The target is a bacterial B12-binding domain-containing protein, possibly just one domain of it. The site is a mostly helical surface where charged and hydrophobic side chains mix, and the binder is a nanobody. Nothing here is measured: every structure and outcome is a computed prediction.

Target sequence: MMEEAMKILAPQLRAQKLERKGQIVLGTVRGDIHDIGKNIFKMFAEGAGFEIHDLGVDVNPEDFVRTAIEKNPDVLGLSALLTTTTPEMKIVIDDLQKAGIRGKVKVLLGGNAVTNQFGEEIGADAVALDAVQGVDFCKEWTR

Starting nanobody: EVQLVESGGGVVQPGGSLRLSCVASRIISSNRVIAWYRQTPGNQRDWLATITANGKIYYADSVKGRFTVSRDNAKNTVYLQMNSLRPEDTALYYCRDIIGDYWGQGTLVTVSS

Predicted starting complex, target first:
Amino acid sequence: MMEEAMKILAPQLRAQKLERKGQIVLGTVRGDIHDIGKNIFKMFAEGAGFEIHDLGVDVNPEDFVRTAIEKNPDVLGLSALLTTTTPEMKIVIDDLQKAGIRGKVKVLLGGNAVTNQFGEEIGADAVALDAVQGVDFCKEWTR
Amino acid sequence: EVQLVESGGGVVQPGGSLRLSCVASRIISSNRVIAWYRQTPGNQRDWLATITANGKIYYADSVKGRFTVSRDNAKNTVYLQMNSLRPEDTALYYCRDIIGDYWGQGTLVTVSS
């Protein structure tokens, strides 16, 4: 049953993987070096057909903005594990607004320190509570 | 609908300079986000530079120091000044309005002796 279902689905999954669903720029905010959750999200998003440009960890707000300008992604993914670093997410969002490109990109937040209330307060488009939810948001925004 | 028109392309020798212009088809606010791209046959368009709504300018590493973007709000025009041109700069050059997602039709730059 499961093996036969995978045989039927595998060609479609390979075809979907060859089609780009969209581009995501991803990074952990300045002052934060945690990447486990970010890397799990990256793996799921790549499996779903998204192109990932991963900036790594401890990423300055200016580098998020520059890369968003250079790559013109569909989604900018910001990760933070520490409550002391989540304010960096607001700085990135504010800098996107000052550059005039906030409306061109969807901002997705993730990490254990990030709540839906915080995401709403700083003007994010969504908060992913896990990697699957994060990919679902990305699919919704790029369909 | 807004159209963008690139101009100023032509044939120049290596080491030469050209100034490209990107003009919108109607008068529009000075806060537009305008980017320059170029394309060679068989390749994807390469991002070169962007001038943001607040006037900050970002350059690709490949052109930093040789290319300069400026804006003339009175003429609704964004310029790309290209100096120290190389044969590798031969391409079709486009401007793009990032927010409206409008592209120009391009202006050809050929760097050849």

Residues are numbered sequentially along each chain, not by an antibody scheme, and all substitutions are in the binder. At the start, its CDR2 loop reaches target Glu62, Arg66, Ile69, Lys98 and Ala99, while CDR3 lies by target Lys104.

## Trial 1

Q: Is the Asn54Asp variant predicted to bind worse than the starting design?

A: No, better. This CDR2 residue packs against target Lys98 before and after, though the pose shifts. No salt bridge appears, but a negative charge plausibly suits the neighboring lysine. The variant becomes the best design so far.

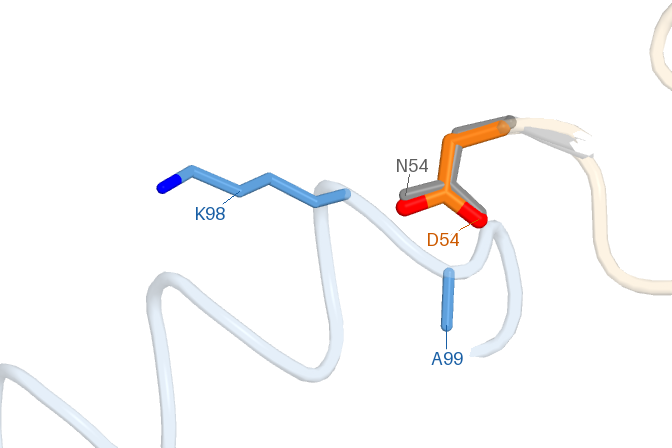
Asn54Asp beside target Lys98 and Ala99, with the old side chain gray, the new one orange and target residues blue. These views use one predicted model apiece and draw its polar contacts as dashes; only those that persist from model to model count as bonds in the text.

## Trial 2

Q: Is combining Asp54Asn, Tyr59Leu and Arg96Lys harmful or helpful?

A: Very harmful, the prediction suggests. Binder Asn54 still meets target Lys98, but without a charge. CDR2 position 59 loses its backbone hydrogen bond to target Arg66, and CDR3 position 96 leaves the like-charged target Lys104 to graze target Asn72. No single substitution can be blamed, and none is kept.

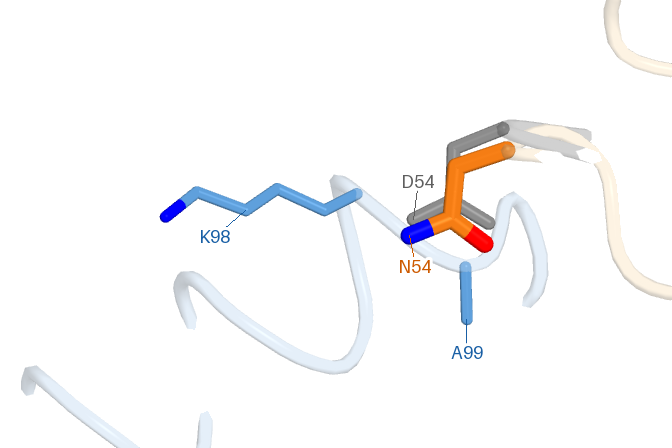
Asp54Asn beside target Lys98 and Ala99.

## Trial 3

Q: What do Val33Leu, Asp54Gln and Ile98Trp do to predicted affinity?

A: They lower it sharply, and no reliable pose emerges. Beforehand, binder Val33 in CDR1 rests on target Gly100 and Ile101, binder Asp54 meets target Lys98, and binder Ile98 in CDR3 has a backbone hydrogen bond to target Lys104. Added bulk or lost charge could be responsible.

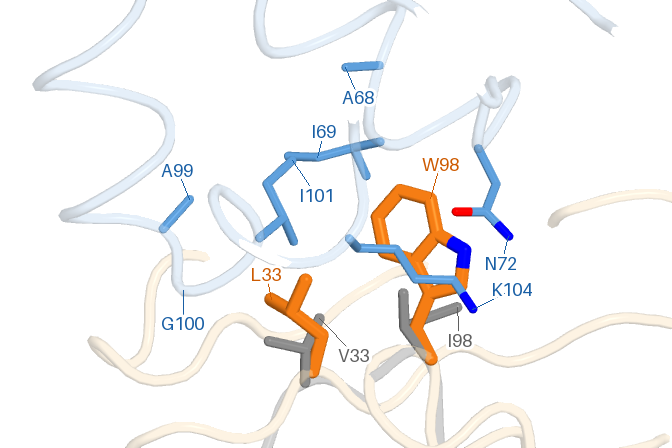
Ile98Trp and Val33Leu on the earlier pose, near target Gly100, Ile101 and Lys104.

## Trial 4

Q: Is the Arg32Ser, Ala53Ser, Ile98Gln variant expected to bind worse than the best design so far?

A: No, better. The pose shifts, and binder Ser53 makes two hydrogen bonds to the backbone of target Lys98, replacing the alanine's bond to target Ala99. A small hydroxyl is well suited to an exposed backbone near a helix end. Binder Gln98 packs on target Gly100 and Ile101, giving up the bond to target Lys104. Position 32 in CDR1 makes no steady contact either way.

Elsewhere, binder Val33 moves to target Ala99, binder Thr52 gains target Lys98 and framework Trp47 gains target Arg66, while binder Thr50 loosens from target Ile69. The credit cannot be divided, and all three substitutions carry forward in the new best design so far, where binder Asp54 also forms a salt bridge with target Lys98.

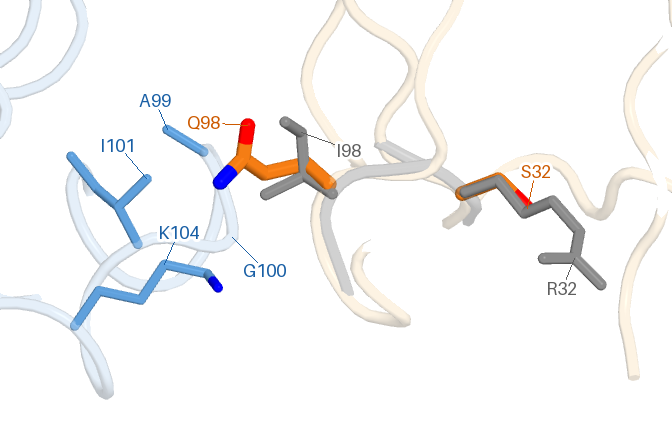
Ile98Gln and Arg32Ser, with target Ala99, Gly100, Ile101 and Lys104.

## Trial 5

Q: Are Tyr58Phe, Arg96Asn and Gln98Ile together harmful or helpful?

A: Very harmful, by prediction. Binder Phe58 in CDR2 keeps the tyrosine's packing on target Glu62, Val65, Arg66 and Ile69. Binder Asn96 makes no steady contact, and binder Ile98 keeps target Gly100 but loses Ile101. Removing the like charge near target Lys104 is not enough to offset the damage.

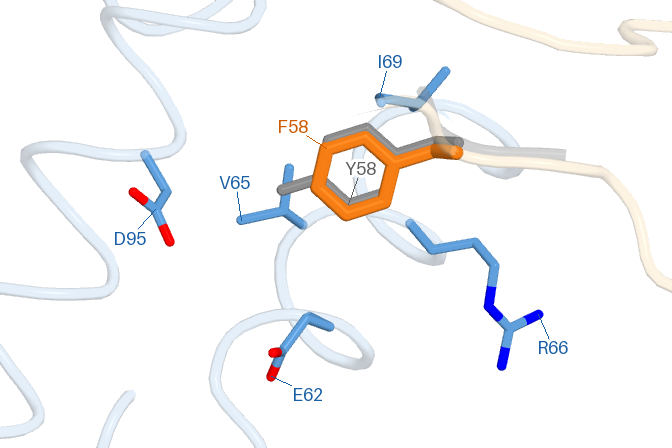
Tyr58Phe against target Glu62, Val65, Arg66 and Ile69.

## Trial 6

Q: What do Thr50Lys, Thr52Ser and Asp54Tyr do to computed affinity?

A: They cut it steeply, leaving the pose uncertain. All three lie in CDR2. Binder Thr50 only brushes target Ile69, but Thr52 packs on target Lys98 and Ala99, and Asp54 supplies the salt bridge. Losing that charge pair may contribute, as may fitting a long lysine beside a hydrophobic residue.

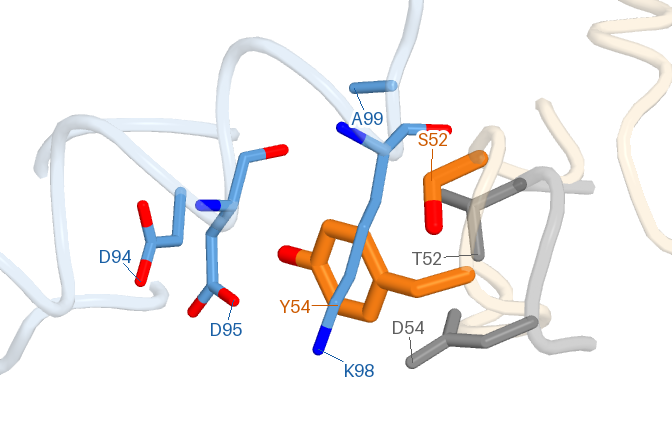
Asp54Tyr and Thr52Ser on the earlier pose, near target Lys98 and Ala99.

## Trial 7

Q: Is the Ser53Tyr, Tyr59Phe, Asp101Thr variant predicted to bind worse than the best design so far?

A: Yes, far worse. Binder Tyr53 only grazes target Lys98, and both of the serine's hydrogen bonds vanish, a plausible but unisolated cause. Binder position 59 still brushes target Arg66, while CDR3 position 101 loses its faint touch on target Lys104. Binder Ile99 picks up that lysine, but binder Gln98 leaves target Gly100.

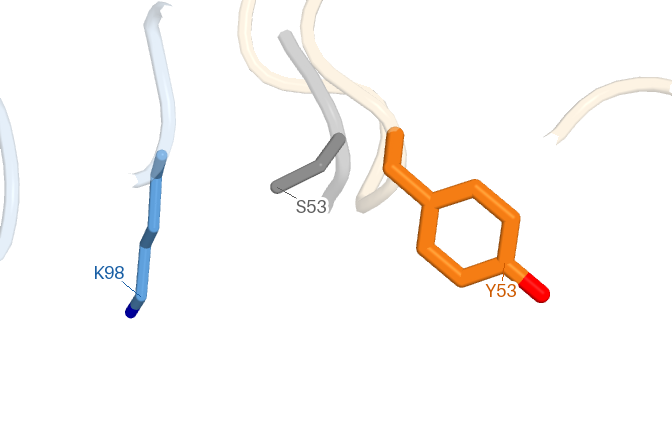
Ser53Tyr beside target Lys98.

## Trial 8

Q: Is Tyr58Phe alone harmful or helpful?

A: Harmful, according to the model. The ring still packs on target Glu62, Val65, Arg66 and Ile69. Binder Thr50 even regains target Ile69, and binder Asp101 forms a salt bridge with target Lys104, so the contacts do not explain the loss. The hydroxyl may suit the charged surroundings, having bonded to target Glu62 in the starting design.

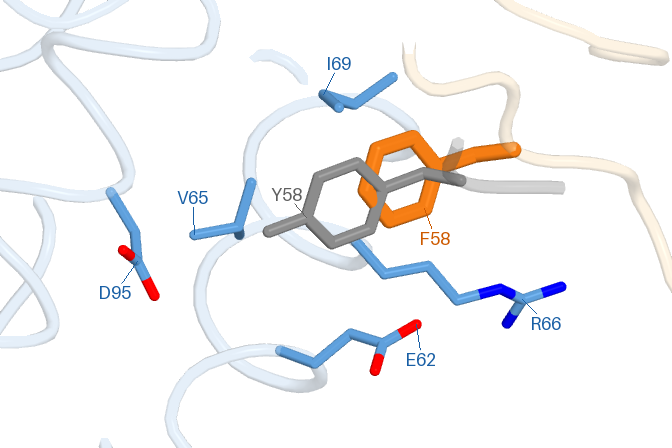
Tyr58Phe among target Glu62, Val65, Arg66 and Ile69.

## Trial 9

Q: What do Val33Tyr, Arg96Gln and Asp101Phe do to expected affinity?

A: They reduce it greatly, with no dependable placement of the binder. A large ring replaces binder Val33 against target Ala99, which may crowd the interface. The other two substitutions remove charges near target Lys104, one like and one opposite, and their effects cannot be separated.

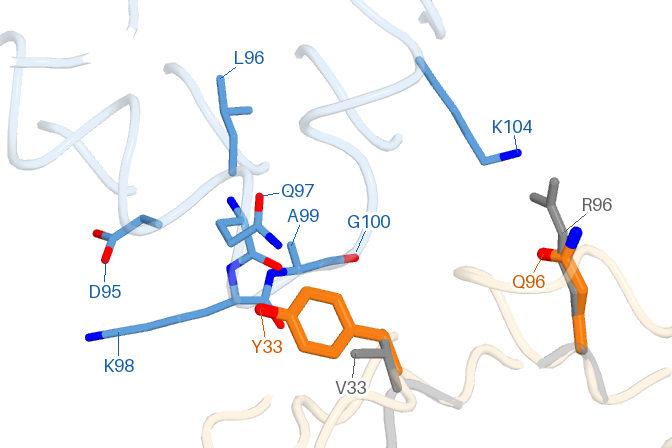
Val33Tyr and Arg96Gln on the earlier pose, near target Ala99, Gly100 and Lys104.

## Trial 10

Q: Is the Gln98Tyr variant modelled as binding worse than the best design so far?

A: Yes, much worse. Binder Gln98 lies against target Gly100 and Ile101, whereas the tyrosine variant yields no trustworthy pose. A rigid ring may not fit where a slim, flexible chain does.

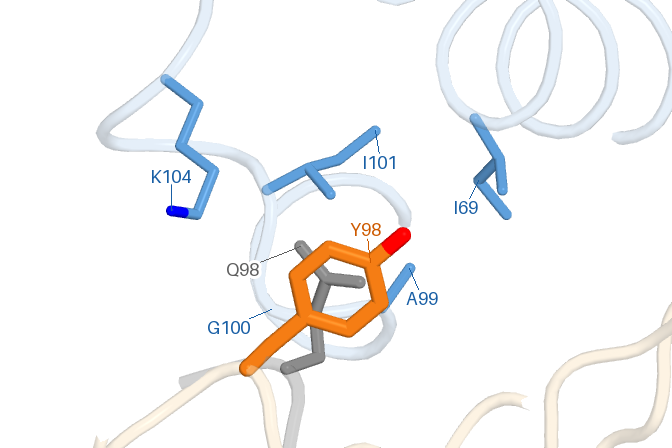
Gln98Tyr on the earlier pose, near target Gly100 and Ile101.

## Trial 11

Q: Is Gln98Trp harmful or helpful?

A: Strongly harmful, as computed. Again the packing on target Gly100 and Ile101 gives way to an uncertain pose. Two aromatics with the same result suggest there is little room for a ring here.

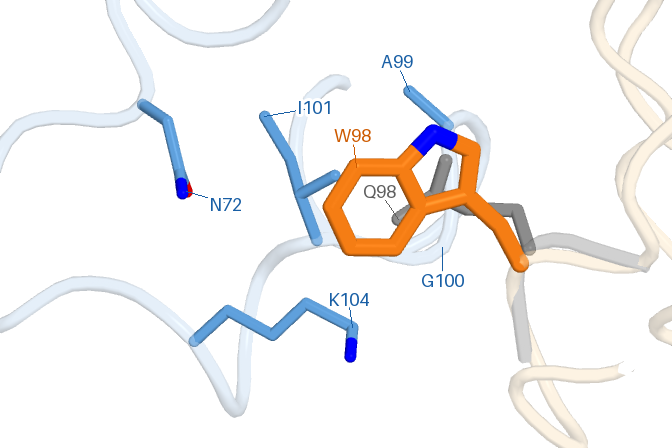
Gln98Trp on the earlier pose, near target Gly100, Ile101 and Lys104.

## Trial 12

Q: What does Thr52Pro do to predicted affinity?

A: It lowers it. The threonine packs on target Lys98 and Ala99, while the proline just skims Lys98. Binder Ser53 loses both hydrogen bonds to that lysine and binder Asp54 stops packing on it, although binder Ile99 gains target Gly100. Proline restricts the backbone and probably distorts CDR2.

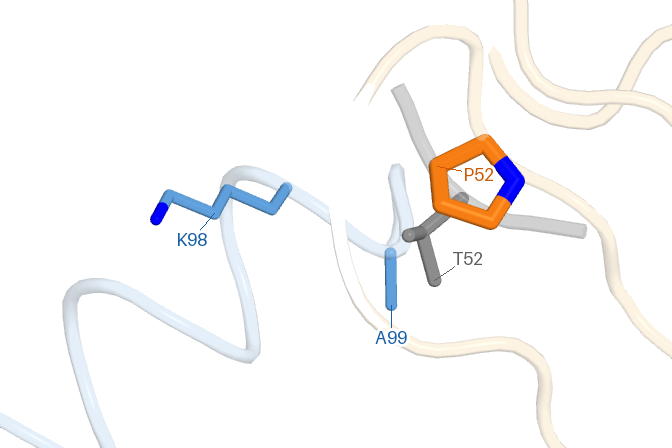
Thr52Pro beside target Lys98 and Ala99.

## Trial 13

Q: Is the Gln98Arg variant expected to bind worse than the best design so far?

A: Yes, worse. The arginine keeps target Ile101, leaves Gly100, and hydrogen-bonds to target Asn72 and the backbone of target Ala68 and Ile69. But the pose shifts: binder Val33 and Thr50 find new packing, while binder Thr52's packing and Ser53's backbone-to-backbone bond with target Lys98 are lost. The new bonds seem to cost a more valuable CDR2 grip.

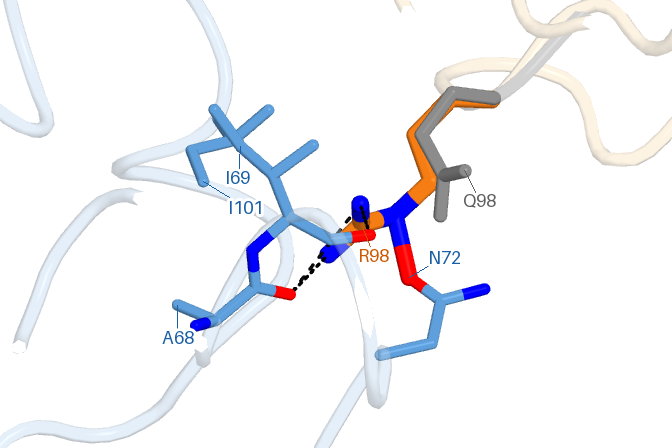
Gln98Arg with target Ala68, Ile69, Asn72 and Ile101.

## Trial 14

Q: Is Ile99Leu harmful or helpful?

A: Neither, apparently, as predicted binding is about the same. This CDR3 residue goes from brushing target Gly100 to packing on it, but swapping similar hydrophobic side chains at so marginal a contact seems to matter little. The isoleucine stays.

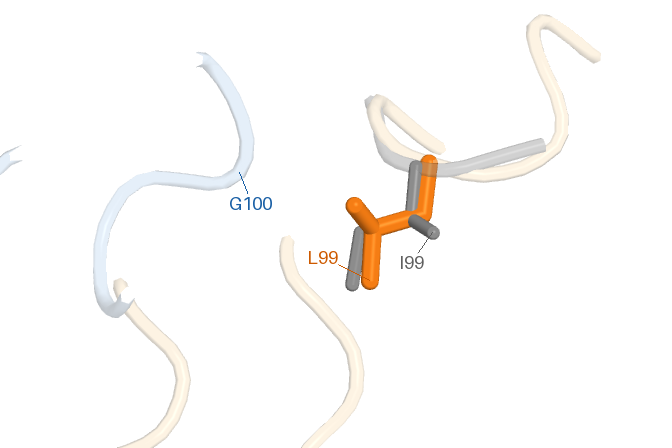
Ile99Leu beside target Gly100.

## Trial 15

Q: What do Ser53Asp, Asp54Tyr and Arg96Lys do to modelled affinity?

A: They lower it markedly, and the pose is unresolved. The first two replace the residues that hydrogen-bond and charge-pair with target Lys98, while the third keeps a positive charge where the arginine neighbors target Lys104. Disrupting CDR2 is a likely cause, though not an isolated one.

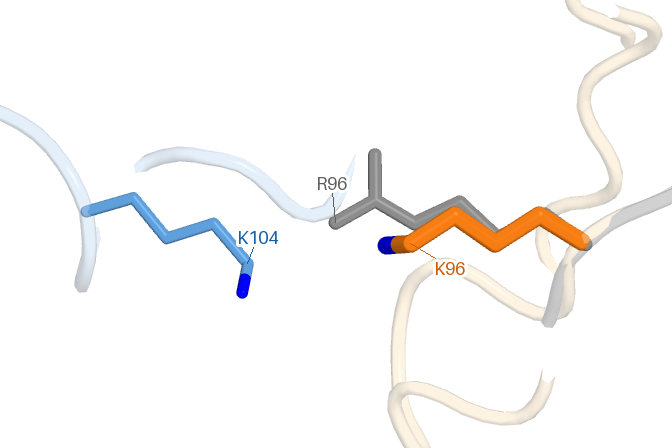
Arg96Lys on the earlier pose, near target Lys104.

## Trial 16

Q: Is the Asp54Asn, Tyr58Arg, Asp101Glu variant predicted to bind worse than the best design so far?

A: Yes, far worse, with no credible pose. It removes both the charge paired with target Lys98 and the ring covering target Val65 and Ile69, and may bring a positive charge near target Arg66. Binder position 101, only lightly touching target Lys104 beforehand, stays acidic.

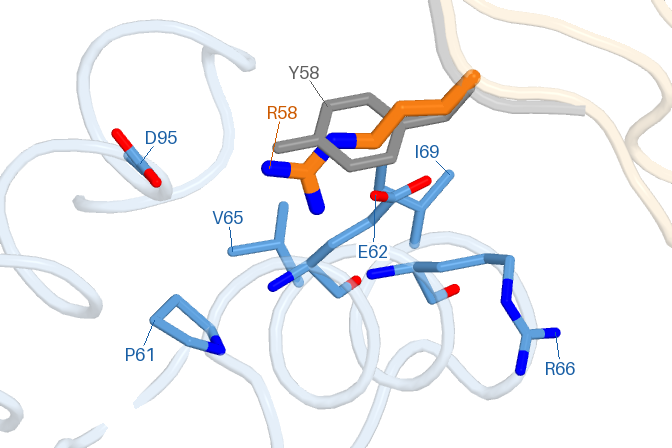
Tyr58Arg on the earlier pose, near target Glu62, Val65, Arg66 and Ile69.

## Trial 17

Q: Is Tyr58His harmful or helpful?

A: Severely harmful, the computation suggests, and the binder cannot be placed reliably. A smaller, more polar ring probably cannot match the tyrosine's coverage of target Glu62, Val65, Arg66 and Ile69. Phenylalanine, which keeps the six-membered ring, costs less.

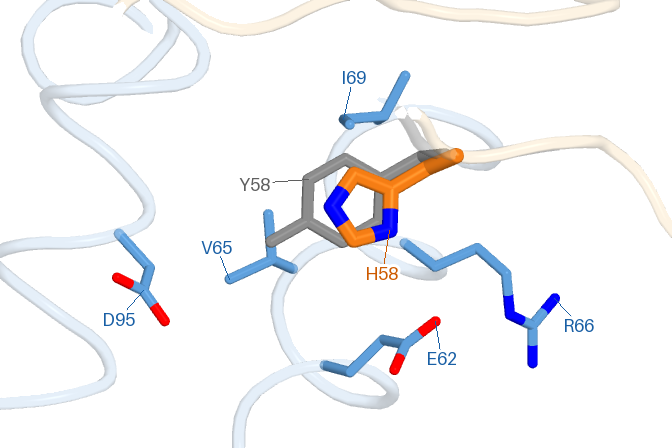
Tyr58His on the earlier pose, near target Glu62, Val65, Arg66 and Ile69.

## Trial 18

Q: What does Asp54Asn alone do to predicted affinity?

A: It lowers it greatly. The asparagine still packs on target Lys98, but the salt bridge is gone and the pose shifts. Binder Thr52 leaves that lysine, binder Ser53's backbone bond slips to target Ala99, and binder Val33 moves to target Ile101. Since the two side chains are nearly the same size, the charge probably holds CDR2 in place.

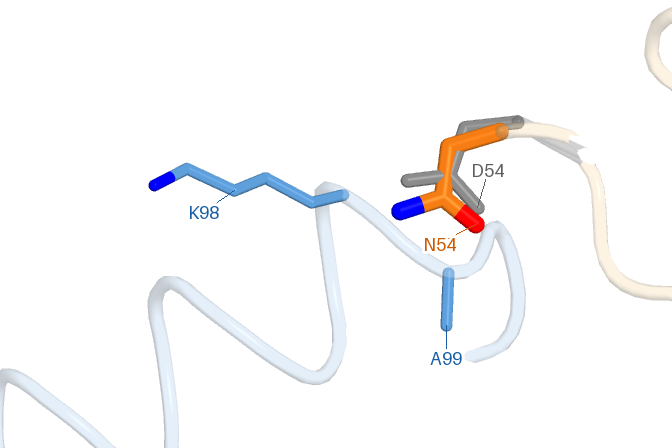
Asp54Asn with target Lys98 and Ala99.

## The best design overall

The best design is the one from trial 4, carrying Arg32Ser, Ala53Ser, Asn54Asp and Ile98Gln. It is predicted to bind far better than the start, with moderate confidence in its interface.

Final sequence: EVQLVESGGGVVQPGGSLRLSCVASRIISSNSVIAWYRQTPGNQRDWLATITSDGKIYYADSVKGRFTVSRDNAKNTVYLQMNSLRPEDTALYYCRDQIGDYWGQGTLVTVSS

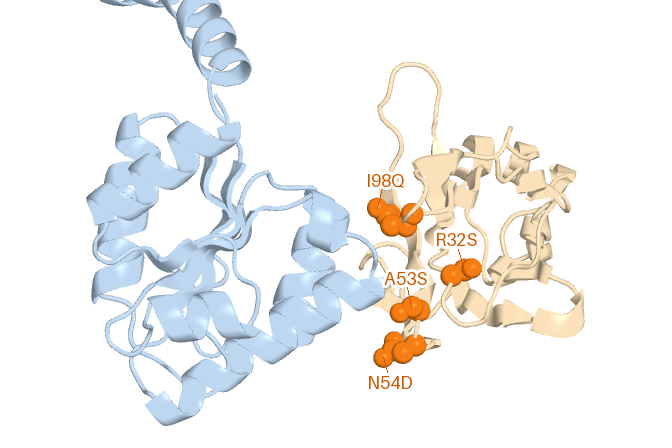
The whole final complex, target pale blue and binder pale orange, with side chains that differ from the start as orange spheres.

## What this target wants

The predictions favor a CDR2 loop anchored on target Lys98. Aspartate at binder position 54 supplies the complementary charge, and threonine at 52 supplies packing. Serine at 53 bonds to the target's backbone, though its benefit is never tested alone.

Along the helix from target Glu62 to Glu70, they favor tyrosine at binder position 58 over phenylalanine or histidine. Binder Trp47 packs nearby and binder Lys56 pairs with target Glu62, but neither is varied. Against target Gly100 and Ile101, binder position 98 does better with glutamine than with arginine or an aromatic, while binder position 99 accepts isoleucine or leucine.

The predictions argue against neutralizing binder position 54, putting proline at 52 or adding a ring at 98. Larger residues at 33 and replacements for Arg96 also fare poorly, but only in combinations, so their own effects remain open. Extra contacts elsewhere do not appear to repay a weakened hold on target Lys98.